Q: The target is the bacterial UPF0047 protein YugU: MFKTFSLQTHRHDEMIDITDELNTWIQAQNIQEGVLFVHSLHTTAGITVNENADPDVQHDMLRRWEAIYPWEDSGDRHYEGNSAAHMKTSTIGVTQALLIQNGALVLGTWQGVYFCEFDGPRHRKFVAHIQAASS

The starting design is a 93-residue minibinder: SLTKKEIKEIMQEAIEEKRLPSSTFSILEKLVDELLKKYSEDEIISLLRNMALSTAVAKQFVKSYFKEKGLDPDSKDFIIATKFFKGIYNQLQ

Where do they meet?

A: Mainly along the target's loop from N102 to W110 and its stretch from E51 to D56, with D20 on a helix also involved. The binder's fifth helix supplies most of the contacts. All structures and binding outcomes here are model outputs, not measurements. Each step changes binder residues in the reference, the best design so far.

Q: Is predicted binding impaired by K86→V/Q91→D?

A: Yes, severely. Valine cannot keep K86's salt bridge to target D20, and D91 hydrogen-bonds to target T109, whereas Q91 reaches the backbone of L107. Either change could be responsible.

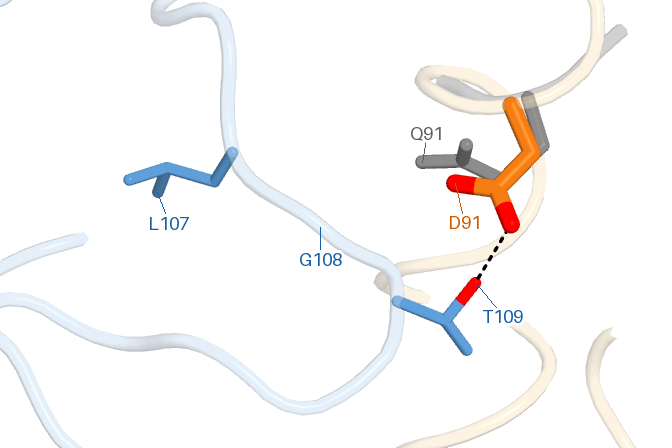
Q91→D beside target L107, G108 and T109, with the old side chain gray, the new one orange and target residues blue. Only one of the repeated predictions is pictured each time, with dashes for its possible hydrogen bonds; the text counts only contacts that most of the models share.

Q: In which direction does L53→H/K86→L push predicted binding?

A: Downward. Histidine, like leucine, only grazes target Q27, while L86 gives up the salt bridge to target D20. That charge pair disappears in both steps so far, which suggests it matters.

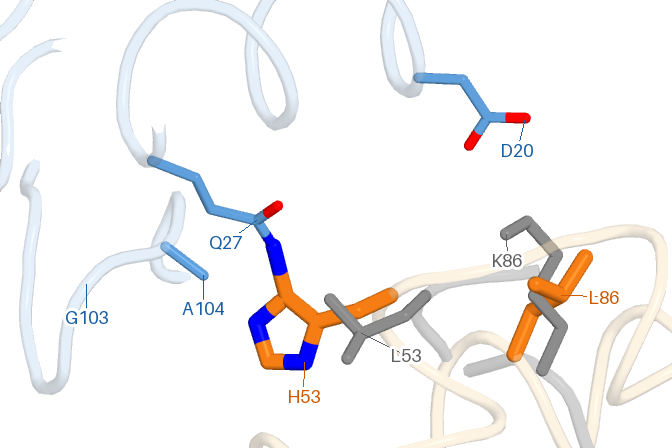
L53→H/K86→L with target D20, Q27, G103 and A104.

Q: Describe the change in predicted affinity from K18→R/K76→G/I80→Y/F84→V.

A: It falls steeply, and the binder has no reliable placement. In the reference, K18 pairs with target E51 and K76 with target D54 and D56, while K18, I80 and F84 lie against target W110. Removing a charge while reshaping that cluster probably disrupts too much.

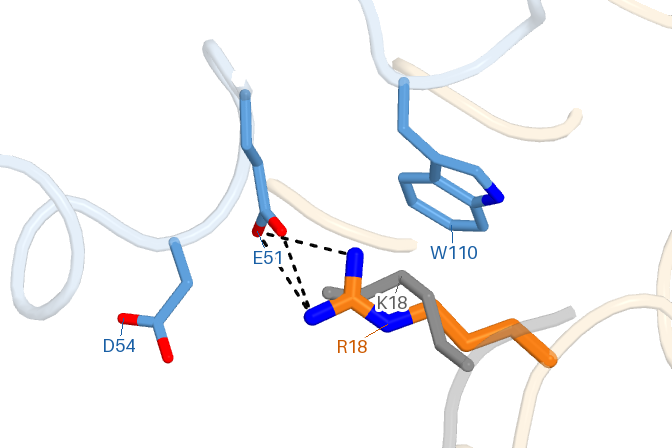
K18→R with target E51, D54 and W110.

Q: Tell me plainly whether L28→D/G87→E helps or harms predicted binding.

A: It harms it badly, leaving the binding position uncertain. L28 skims target W110, and G87 skims target T109. Carboxylates may be costly to bury there, and glutamate needs far more room than glycine.

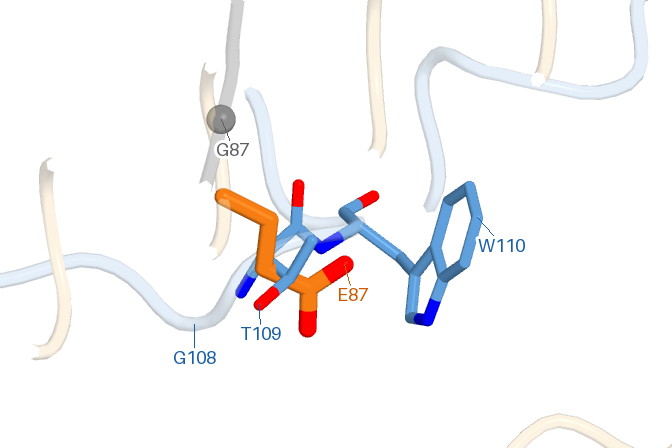
G87→E, laid onto the earlier design's pose, with target G108, T109 and W110.

Q: Is predicted binding impaired by S64→A/K83→Q?

A: No, it's about preserved, and the starting design remains the reference. Position 64 has no lasting target contact either way. Q83 reproduces the lysine's hydrogen bonds to target N52 and the backbone of T109 and Q111, and still nestles against N52, A53 and W110. A positive charge seems unnecessary here.

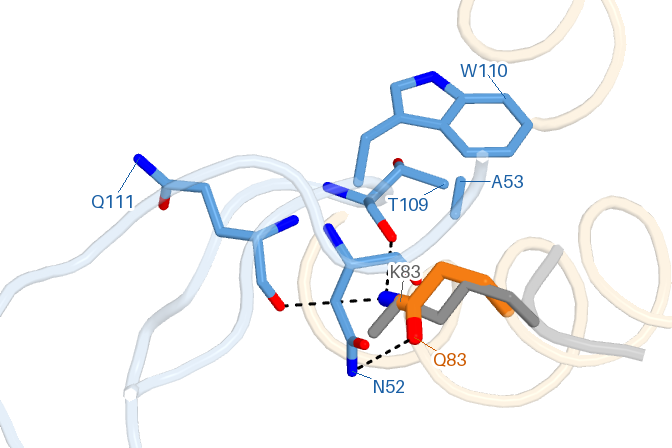
K83→Q with target N52, A53, T109, W110 and Q111.

Q: In which direction does A14→Q/K83→Q push predicted binding?

A: Upward, and this becomes the reference. Q14 hydrogen-bonds to target T109, replacing alanine's close contact there and its backbone bond to W110. Q83 again keeps its network. Binder R49 gains a bond to the backbone of target N102, though binder I80 slips off W110. The previous step points toward Q14 as the useful change, but it is never tried alone.

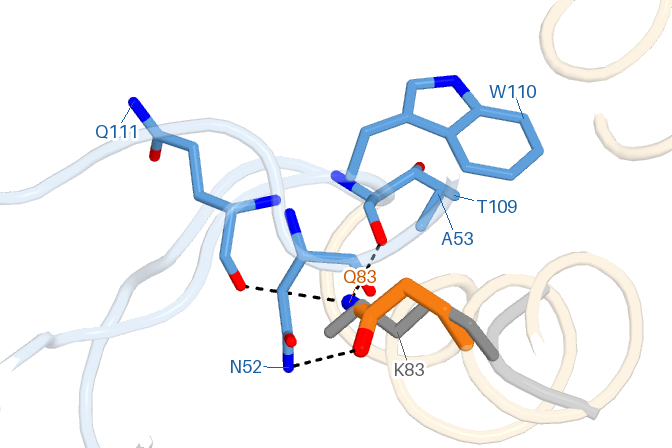
K83→Q with target N52, A53 and T109 through Q111.

Q: What happens to predicted affinity with G87→S/Q93→Y?

A: It falls sharply. S87 fits against target T109 and bonds to its backbone, but Y93 loses glutamine's hydrogen bond to target N102. Binder R49 also leaves N102, and Q83 leaves W110. Even a small side chain at 87 may nudge the helix out of place.

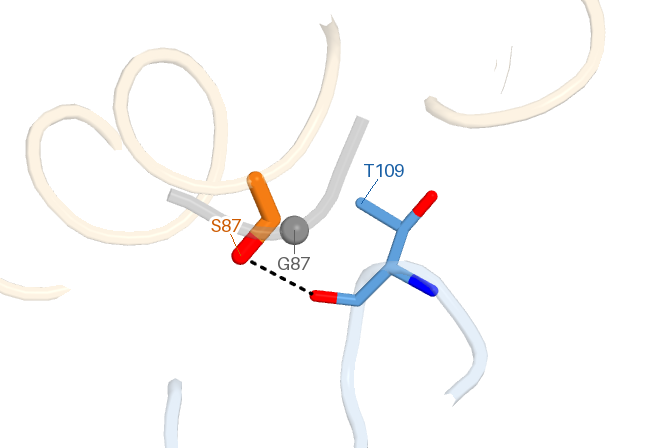
G87→S beside target T109.

Q: Does S23→E/L35→F/P73→T/I79→S help or harm predicted binding?

A: It helps, and all four changes carry forward. Positions 23, 35 and 73 stay clear of the target. S79 trades isoleucine's nonpolar contact with target P55 for a hydrogen bond to the backbone of A53. Binder I80 returns to target W110, while R49 loses N102 again. Changes away from the interface could contribute too, so serine cannot take sole credit.

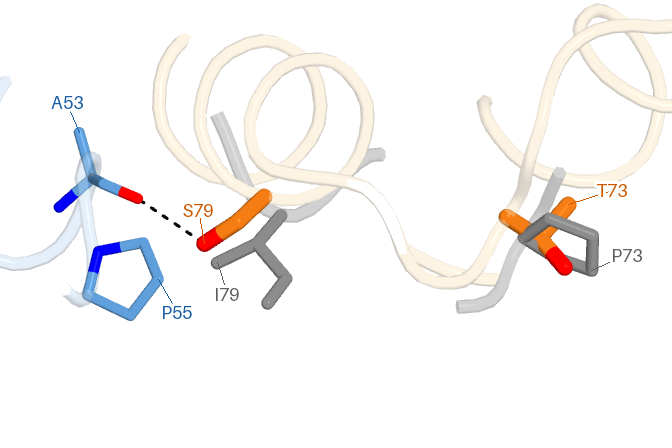
I79→S and P73→T with target A53 and P55.

Q: Is predicted binding impaired by Q83→N/G87→L?

A: Yes, heavily, and no dependable arrangement emerges. Asparagine is a carbon shorter than glutamine and may not span target N52, T109 and Q111. Leucine adds bulk where glycine lies close to target L107, G108 and T109.

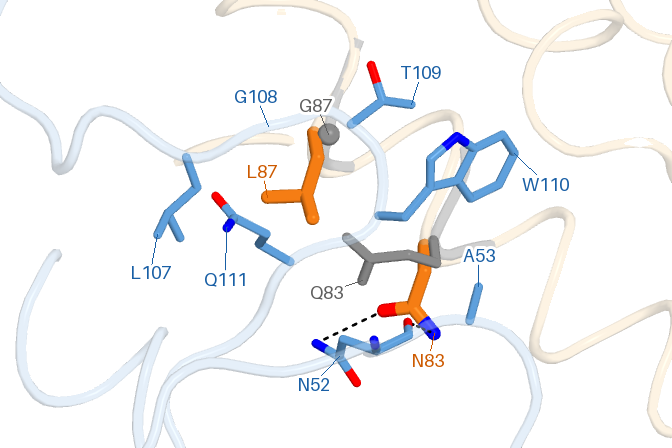
Q83→N/G87→L with target N52, A53 and L107 through Q111.

Q: Which way does L53→F/Q83→P/F84→K/G87→Q push predicted binding?

A: Far downward, again without a trustworthy placement. Proline cannot supply Q83's hydrogen bonds and tends to break helices. Lysine puts a charge where F84 covers target T109 and W110, and both 53 and 87 grow bulkier. No single cause can be picked out.

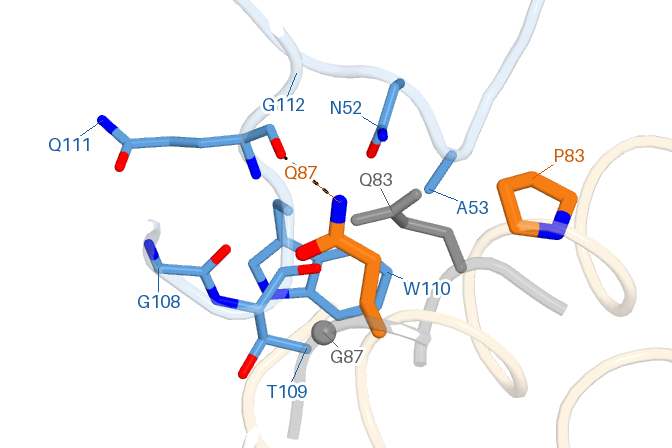
Q83→P/G87→Q with target N52, A53 and G108 through G112.

Q: Describe the change in predicted affinity from S54→H/K76→H/S79→V/I88→T.

A: It drops a long way. Mostly uncharged H76 rests against target P55 and loses the salt bridges to D54 and D56, a likely cost. V79 also touches P55, giving up serine's bond to target A53. H54 only brushes the target, and T88 loses a faint contact with T109. Binder I80 and F84 withdraw from target W110 and T109, respectively.

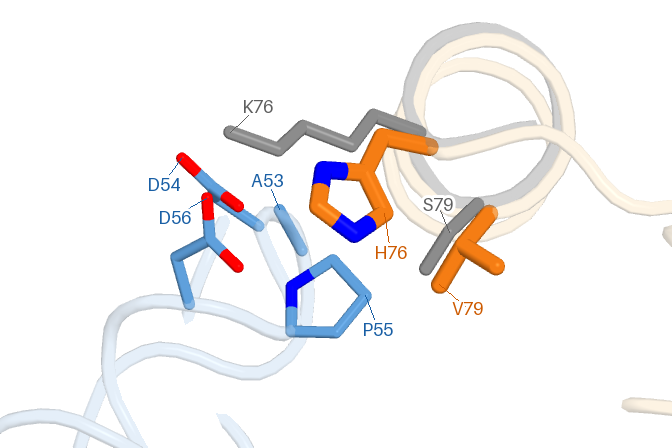
K76→H/S79→V with target A53, D54, P55 and D56.

Q: Tell me plainly whether A52→M/S79→N helps or harms predicted binding.

A: It helps, giving a new reference. Alanine hardly reaches target N23, whereas the longer methionine settles against target A104. N79 exchanges the bond to target A53 for contact with P55, and binder R49 regains the backbone of N102. The extra nonpolar contact is a plausible benefit, though the changes are not separated.

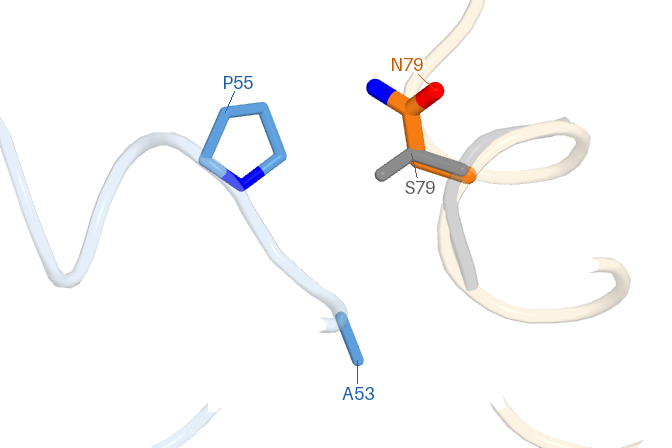
S79→N with target A53 and P55.

Q: Is predicted binding impaired by L53→F/S54→G?

A: Yes, impaired. Phenylalanine extends leucine's contact with target Q27 to N23 and A104, while position 54 still just grazes target D20. The contacts don't explain the decline, though glycine may loosen the binder's loop.

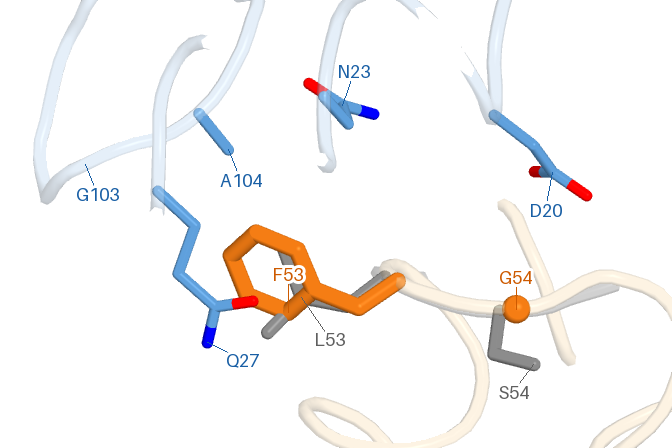
L53→F/S54→G with target D20, N23, Q27, G103 and A104.

Q: In which direction does E17→L/K76→R/I80→A/Q83→I push predicted binding?

A: Steeply downward. I83 still sits against target N52, A53 and W110, but its side chain cannot hydrogen-bond. A80 scarcely reaches A53 and W110, and L17 loses a marginal touch on W110. R76 keeps the salt bridges to target D54 and D56, so 80 and 83 are the likelier culprits.

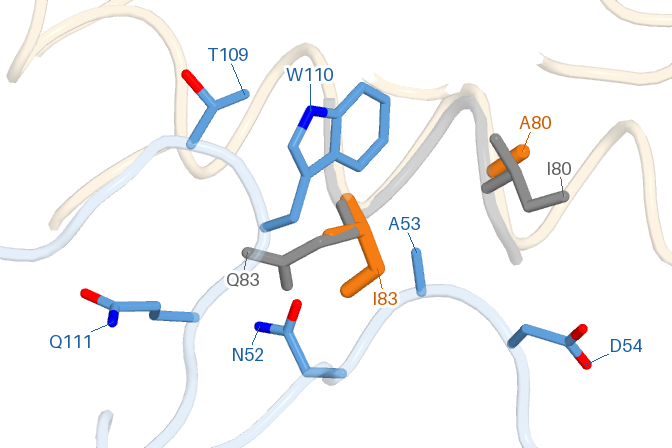
Q83→I/I80→A with target N52, A53, D54, T109, W110 and Q111.

Q: How does predicted affinity change with L53→F/I88→D?

A: It falls markedly. F53 again spreads over target N23, Q27 and A104. D88 brings a charge near the largely nonpolar target stretch from L105 to T109. Binder N90 loses its bonds to the backbone of L105 and L107, and F84 loses T109. The drop exceeds that with L53→F/S54→G, which casts suspicion on aspartate.

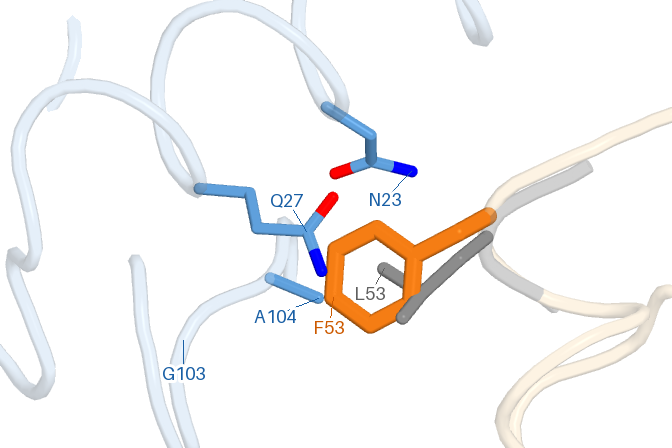
L53→F with target N23, Q27, G103 and A104.

Q: Does L53→R/Q83→G help or harm predicted binding?

A: It harms it greatly. R53 adds a hydrogen bond to target Q27, but G83 loses glutamine's whole bonding network, and binder I80 shifts from target A53 and W110 to D54. Emptying this central position probably outweighs any gain at the edge.

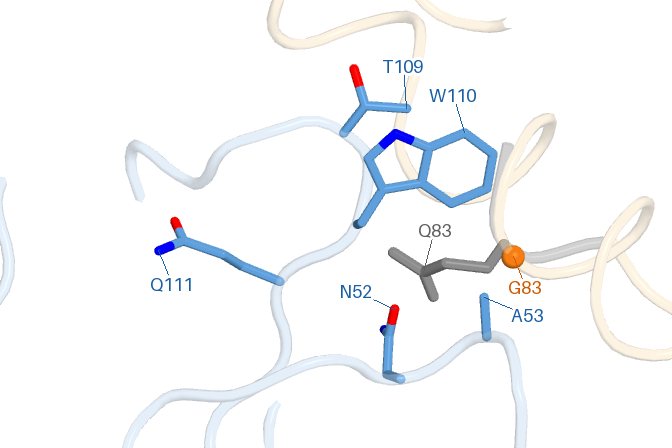
Q83→G with target N52, A53, T109, W110 and Q111.

Q: Which design comes out best?

A: The one carrying A14→Q/S23→E/L35→F/A52→M/P73→T/I79→N/K83→Q. It is predicted to bind far better than the start, with a confidently modelled interface.

Its sequence is: SLTKKEIKEIMQEQIEEKRLPSETFSILEKLVDEFLKKYSEDEIISLLRNMMLSTAVAKQFVKSYFKEKGLDTDSKDFNIATQFFKGIYNQLQ

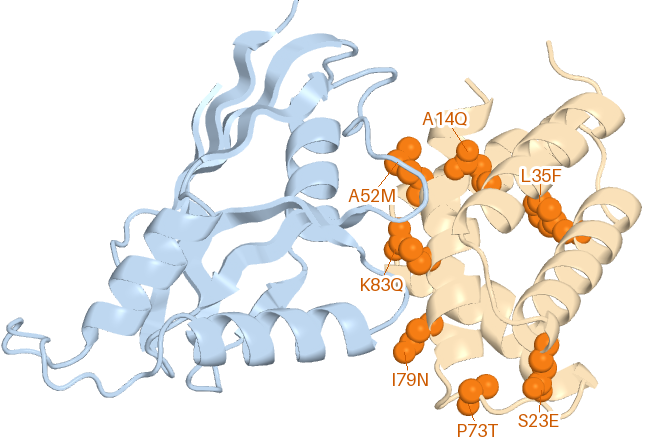
The whole final complex, with the target pale blue, the binder pale orange and side chains that differ from the start as orange spheres.

Q: What does this target want from a binder?

A: The predictions favor a long hydrogen-bonding side chain at binder position 83, glutamine or lysine, reaching target N52 and the backbone of T109 and Q111. Around it they favor nonpolar I80 and F84 against target W110, and glycine at 87, where the target loop passes close. Positive charges at binder 18, 76 and 86 meet target E51, the D54/D56 pair and D20, respectively.

Farther out, the best design bonds Q14 to target T109, T55 to D20, N90 to the backbone of L105 and L107, and R49 and Q93 to N102. Its M52 and L53 lie against target A104 and Q27, and position 79 accommodates several side chains.

Since changes always come in groups, each warning is an inference. The predictions argue against losing the salt bridges, shortening 83 or making it nonpolar, shrinking 80 or 84, giving 87 a side chain, and placing acidic residues beside the target's L105 to W110 stretch. Added contacts alone do not ensure better predicted binding, as the variants with F53 or S87 show.